The binder covers a patch of strands and loops on a PaaI family thioesterase from Solirubrobacterales. It is a 94-residue minibinder that meets this surface with its second and third helices.

Target sequence: MLADTVPYRGHTSEGRRVVVEVRAHAVVGVLAGIGHYGCATFGEIGPLVVHETGRAAIGAGGRFRFAAGEPARRLTLTGRISRGRLLGTLRVQGTIATGQRCRSDTLHVRASR

Starting binder: MKSKKKKREEFLKRLKKHVKKRVKKLLKKAKKKGKKVSKKELDKIAKKALKEAFKFIDDNVDEDDPELIAYLQKQVLKIIPALLEELFKKFKNN

Co-folded model of the target and the binder:
Amino acid sequence: MLADTVPYRGHTSEGRRVVVEVRAHAVVGVLAGIGHYGCATFGEIGPLVVHETGRAAIGAGGRFRFAAGEPARRLTLTGRISRGRLLGTLRVQGTIATGQRCRSDTLHVRASR
Amino acid sequence: MKSKKKKREEFLKRLKKHVKKRVKKLLKKAKKKGKKVSKKELDKIAKKALKEAFKFIDDNVDEDDPELIAYLQKQVLKIIPALLEELFKKFKNN
């Protein structure tokens, strides 16, 4: 029997869209808008839309740590789901092919089902 | 309606064509001004091409299809460095 995917929808502290997909007691996807992605040589290259899939079990207290993506653009979301609400901290960072390091601001996420 | 895979490949083809054309123009413009084709100049061209590619995506992909936007932006980050390396080799031979 296939479990349904439940979307938690909301925004980052930059006011950009976030969707966190939950299935079978795990975070399986994160889509987020990123306003600022700063690179050492290029400077800011944004806004971005990042969409990654994976699987992070939701543990005690509704806590989870989701990490996915290629070395050039790796997304992390650490958070907690409780009573239909999701609060978390989101970052995107990586090293692009030229060896140049890039990173977003640390963003706060608020979403609900 | 076209399949999701076919839609992605069609947009990727359009994006690659657009990016290649712009990078060629930017390299030609830099050589006309007598600029030395250095790593610094290639980085400037890469940055400009990236911004123009992101604008192309923004102009041509519906904002309610964020998965396609994310996919295309990811491809741009791979395509531009590879294309610059290829074209720089060709410019050295001319």

All structures and binding changes here are computed, and none is confirmed by measurement. Each mutant edits the parent sequence, the best binder so far, and is compared with it.

## Mutant 1

What's the likely effect of D43M+E67N+Q73E? Likely a large loss in binding. No reliable pose emerges. The binder's Gln73 hydrogen-bonds to the backbone of target Pro47 and Val49, and glutamate, lacking the amide's donor group, may be a poor substitute.

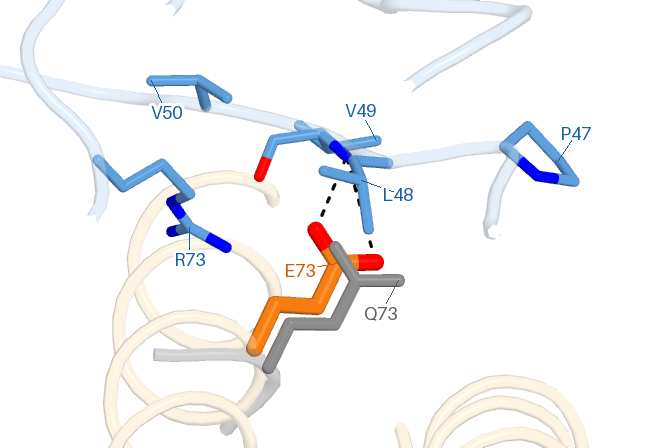
Q73E beside target Pro47, Val49 and Arg73, with the old side chain gray, the new one orange and the target blue. Throughout, dashed lines are the polar contacts of just the one model drawn; the text counts only contacts that most of the models share.

## Mutant 2

Would A46G+A70S+Q73H+K74L disrupt binding? No, it is predicted to enhance binding, and this becomes the parent sequence. The binder's Ser70 adds hydrogen bonds to target Arg73 and the backbone of Val49 and His51. Its His73 gives up target Pro47 but keeps the Val49 bond and packs there too.

The binder's Leu74 trades a salt bridge with target Glu52 for packing against Arg73, removing a meeting of like charges, while its Gly46 only grazes target Phe42. New hydrogen bonds and relieved repulsion plausibly both help.

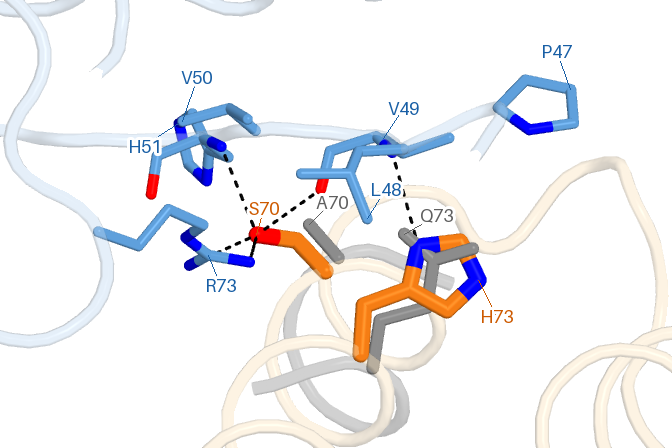
A70S and Q73H beside target Val49, His51 and Arg73.

## Mutant 3

Is L50V+S70V+L77V predicted to be the better binder? No, far worse, with no dependable pose. Valine removes the hydrogen-bonding hydroxyl at binder position 70 and shortens the leucines that reach target Phe42, Ile45 and Tyr37. It also suits helices poorly, so several causes are possible.

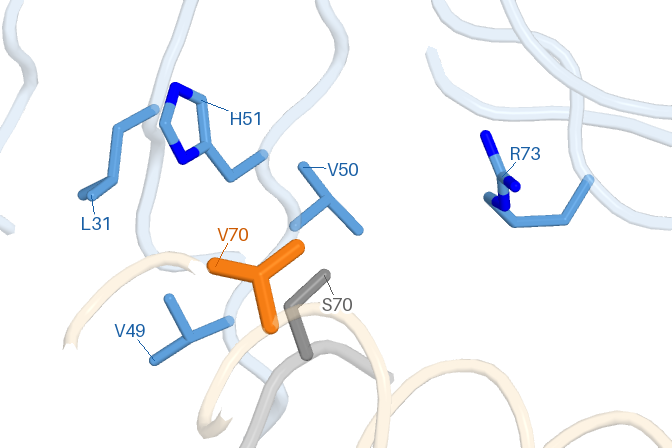
S70V beside target Val49, His51 and Arg73.

## Mutant 4

Does D43S+L50M+F54M+E67D bind more tightly or more loosely? Neither; it is modelled to bind about as well, so the parent sequence stays. The binder's Met50 still covers target Phe42 and Ile45, and its Met54 keeps Leu48 while losing Ile45. Its Asp67 hydrogen-bonds to target His51, and its Ser43 makes little contact. Flexible methionine seems an adequate hydrophobic stand-in.

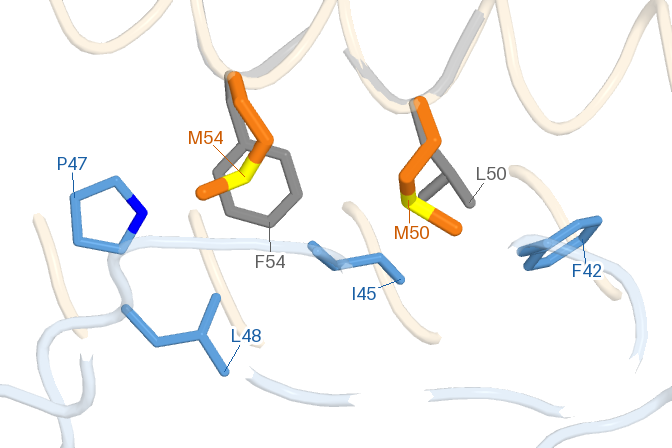
F54M and L50M beside target Phe42, Ile45 and Leu48.

## Mutant 5

What's the verdict on P66D+S70A+H73Q+L74K? Unfavourable, with much weaker predicted binding. The binder's Asp66 and Lys74 form salt bridges with target Arg17 and Glu52, but its Ala70 lacks serine's side-chain hydrogen bonds, and packing on target Tyr37 disappears. Salt bridges apparently cannot compensate for undoing most of mutant 2.

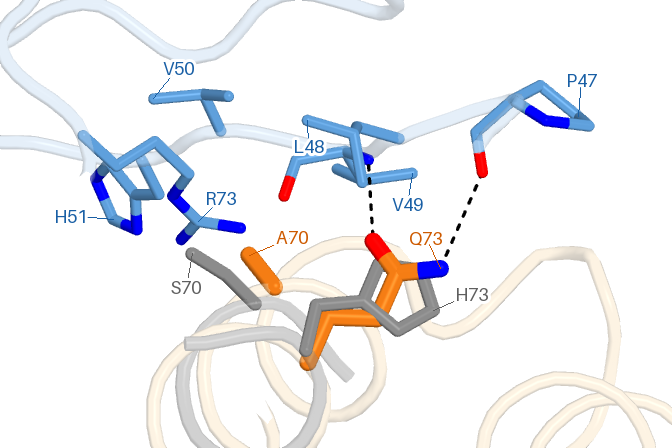
S70A and H73Q beside target Pro47, Val49 and His51.

## Mutant 6

Is P66L+S70N+P81T+L84M affinity-enhancing, affinity-reducing or neutral? Neutral in the prediction, and not kept. The binder's Asn70 preserves hydrogen bonds to target His51 and Arg73, though not Val49. Its Leu66 adds packing on target Val49, its Thr81 bonds to the Ala97 backbone, and its Met84 moves from Phe42 to Ala97. Gains and losses seem to balance.

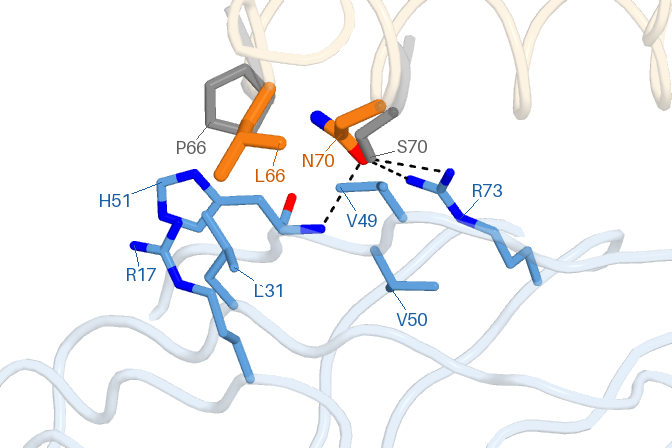
S70N and P66L beside target Leu31, Val49, His51 and Arg73.

## Mutant 7

What's the likely effect of L50I+E67S+S70K+P81L? Likely a steep loss in binding, and the pose becomes uncertain. Lysine at binder position 70 would put a long, positive side chain beside target Arg73, where serine fits neatly. That is one plausible cause among four edits.

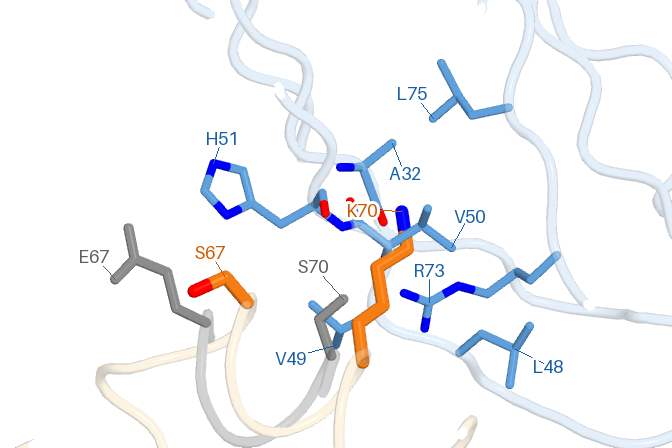
S70K and E67S overlaid on the parent's pose, near target Val49, His51 and Arg73.

## Mutant 8

Would E67Q+L84I+E85D disrupt binding? No, predicted binding looks undisturbed, and the parent sequence stands. The binder's Gln67 still rests on target His51 and its Ile84 on Phe42, while the shorter Asp85 nearly loses target Thr98. A charge at binder position 67 appears dispensable.

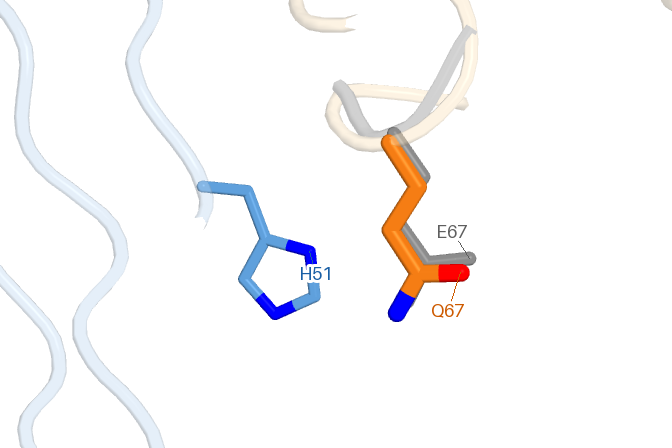
E67Q beside target His51.

## Mutant 9

Is S70A+L77Q+E85D predicted to be the better binder? No, worse. The binder again loses its Ser70 hydroxyl. Its Gln77 leaves target Tyr37 for Ile45 and a hydrogen bond to Arg73, and its Asp85 loses Thr98. Since mutant 8 tolerates E85D, suspicion falls on the other two edits.

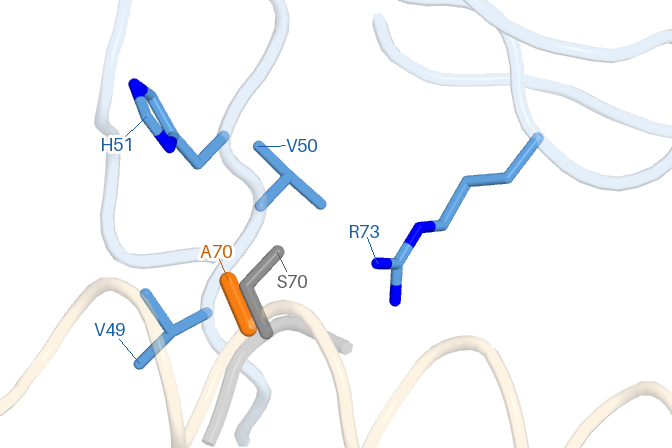
S70A beside target Val49, His51 and Arg73.

## Mutant 10

Does D43M+I69V+E85V bind more tightly or more loosely? More tightly, by prediction, so it becomes the parent sequence. The binder's Met43 spreads from target Thr41 to Phe42 and Thr98, its Val85 adds Ala97 to Thr98, and its Val69 keeps Val49. The binder's Lys47 also regains a backbone hydrogen bond to target Phe42. Replacing acids with nonpolar side chains plausibly suits these uncharged loops.

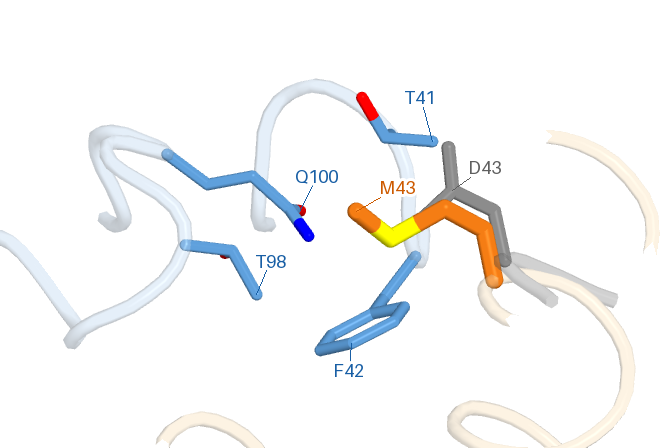
D43M beside target Thr41, Phe42 and Thr98.

## Mutant 11

What's the verdict on S70D+H73D+L77M+L84F? Strongly unfavourable for predicted binding, with no trustworthy pose. The binder's two new aspartates would face the target's Val49 strand, where backbone carbonyls need donors that carboxylates cannot supply. The two hydrophobic swaps may also contribute.

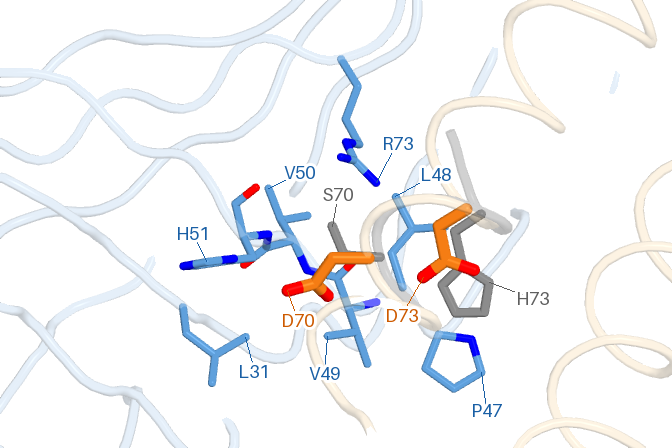
S70D and H73D overlaid on the parent's pose, near target Val49, His51 and Arg73.

## Mutant 12

How would you classify K6E+F11E+F88W? Neutral for predicted affinity, and not carried forward. None of these binder positions holds a lasting target contact before or after, which fits the result.

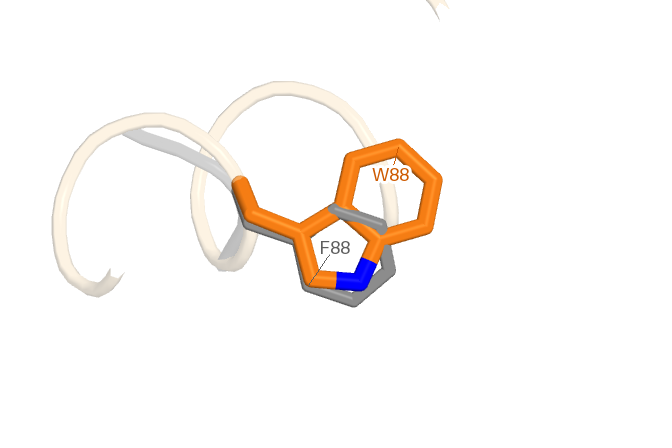
F88W, with no target residue near enough to draw.

## Mutant 13

What's the likely effect of V37I+M43D+V69I? Likely no real change in binding, so the parent sequence remains. The binder's Asp43 retreats to target Thr41 and its Lys47 loses the backbone bond. Its Ile69 still meets target Val49, and its Ile37 stays off the interface. Undoing two edits of mutant 10 costs little, which points to E85V as the useful one, although V37I clouds the comparison.

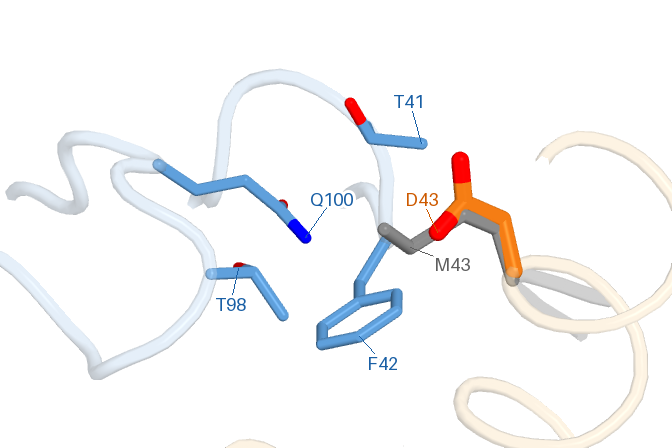
M43D beside target Thr41, Phe42 and Thr98.

## Mutant 14

Would K47R+E67D+A82L+L84Y disrupt binding? Yes, severely, in the model. The binder's Arg47 shifts its backbone bond from target Phe42 to Thr41, and its Tyr84 loses Thr98 and scarcely reaches Phe42. Its Leu82 settles on target Ala97 as its Pro81 and Val85 lose that contact. Added bulk may unseat these loops; E67D is tolerated in mutant 4.

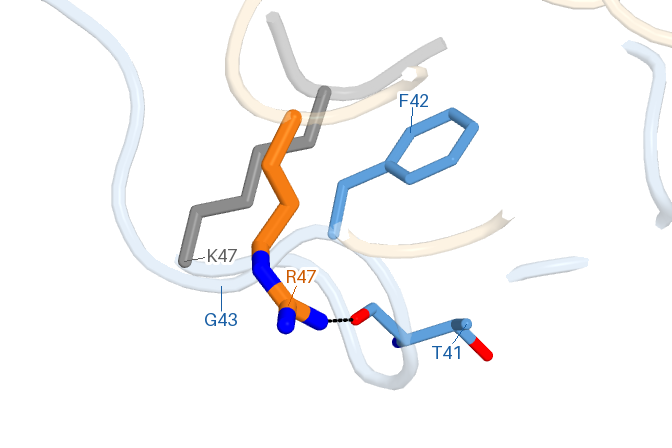
K47R beside target Thr41, Phe42 and Gly43.

## Mutant 15

Is E67L+S70H+K78P predicted to be the better binder? No, far worse, without a credible pose. Histidine may crowd binder position 70. Proline removes the binder's Lys78 salt bridge to target Glu70 and could kink the third helix.

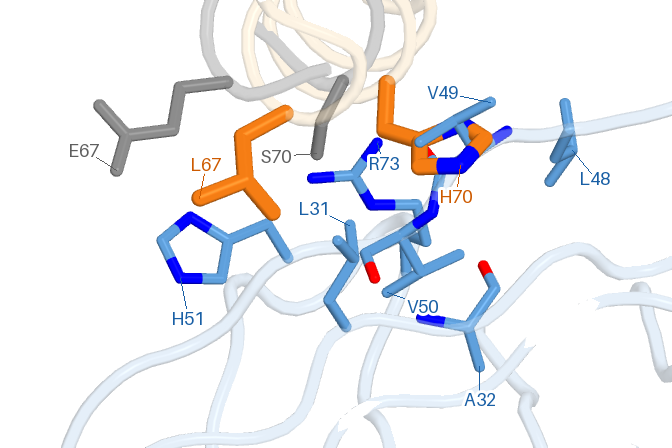
S70H and E67L overlaid on the parent's pose, near target Val49, His51 and Arg73.

## Mutant 16

Does M43T+E67Q+L77V+P81M bind more tightly or more loosely? Much more loosely, the prediction says. The binder's Val77 abandons target Tyr37 and Arg73 for Ile45 and Ile96, while its Met81 leaves Ile96 and Ala97 for Cys39, Phe42 and Gln100. Its Thr43 keeps only target Phe42, and its Gln67 hardly meets His51. The new contacts seem to reflect a poorer seating.

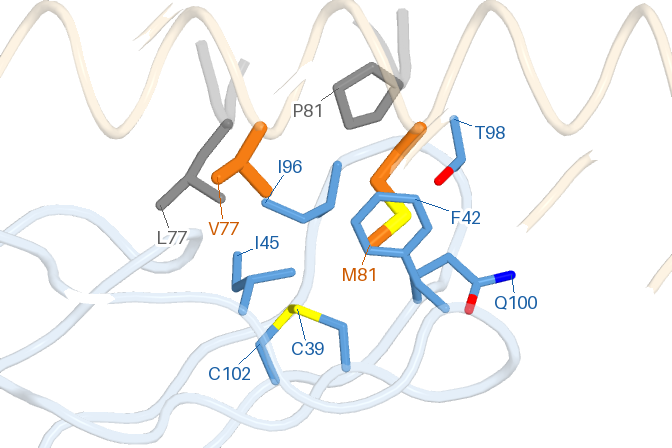
P81M and L77V beside target Cys39, Phe42, Ile45 and Ile96.

## Mutant 17

What's the verdict on G46N+E67D+A82G? Unfavourable, with far weaker computed binding. The binder's Asp67 hydrogen-bonds to target His51, as in mutant 4. Its Asn46 presses on target Phe42, while the backbone bond to that residue and some packing on Ile96 and Thr98 vanish. Asparagine may push the loop away, and glycine at binder position 82 may loosen the helix.

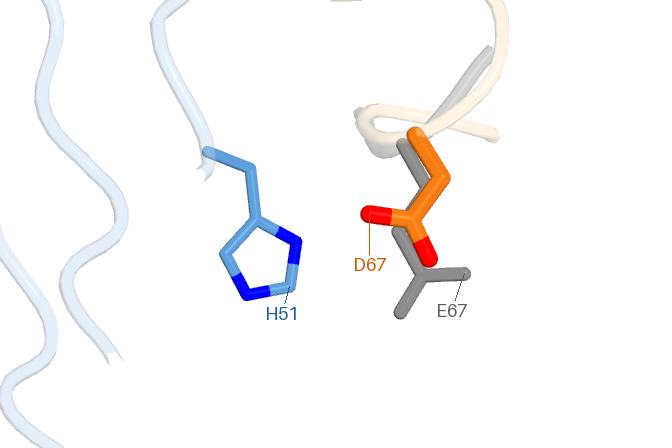
E67D beside target His51.

## Mutant 18

Is L50V+S70T+P81I affinity-enhancing, affinity-reducing or neutral? Predicted to be sharply affinity-reducing, with no convincing pose. Threonine keeps a hydroxyl at binder position 70, but all three new side chains branch next to the backbone, which may strain the helices or crowd the target.

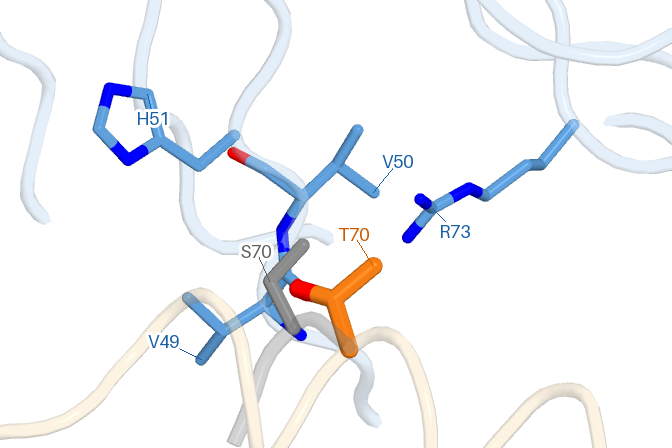
S70T beside target Val49, His51 and Arg73.

## What the target wants

The best design overall is mutant 10, carrying A46G+A70S+Q73H+K74L and D43M+I69V+E85V. It is predicted to bind far better than the starting binder, with a confidently modelled interface.

Final binder: MKSKKKKREEFLKRLKKHVKKRVKKLLKKAKKKGKKVSKKELMKIGKKALKEAFKFIDDNVDEDDPELVSYLHLQVLKIIPALLVELFKKFKNN

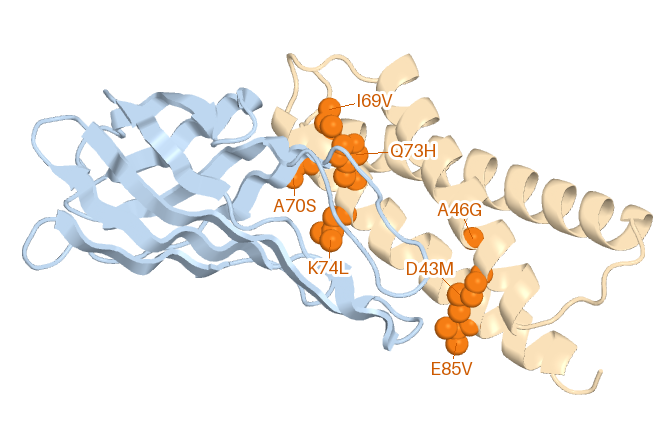
The final complex, with the target pale blue, the binder pale orange and side chains changed from the start as orange spheres.

Along the target's Val49 to His51 strand, the predictions favor a small, neutral hydrogen-bonding residue at binder position 70, serine or perhaps asparagine, alongside His73. The binder's Leu74 and Leu77 pack around target Arg73, and its Lys78 pairs with target Glu70.

Around target Phe42, Ile45 and Ile96 to Thr98, they favor nonpolar side chains of fitting size: leucine or methionine at binder position 50, phenylalanine or methionine at 54, proline or threonine at 81, an aliphatic residue at 84 and valine at 85, with glycine leaving room at 46. Binder positions 43, 67 and 69 look more forgiving.

The predictions disfavor mutants with charged, bulky or beta-branched residues at binder position 70, acids at 73, valine or isoleucine at 50, valine at 77, large side chains at 81 or aromatics at 84. These edits always come with others, so each warning remains an inference.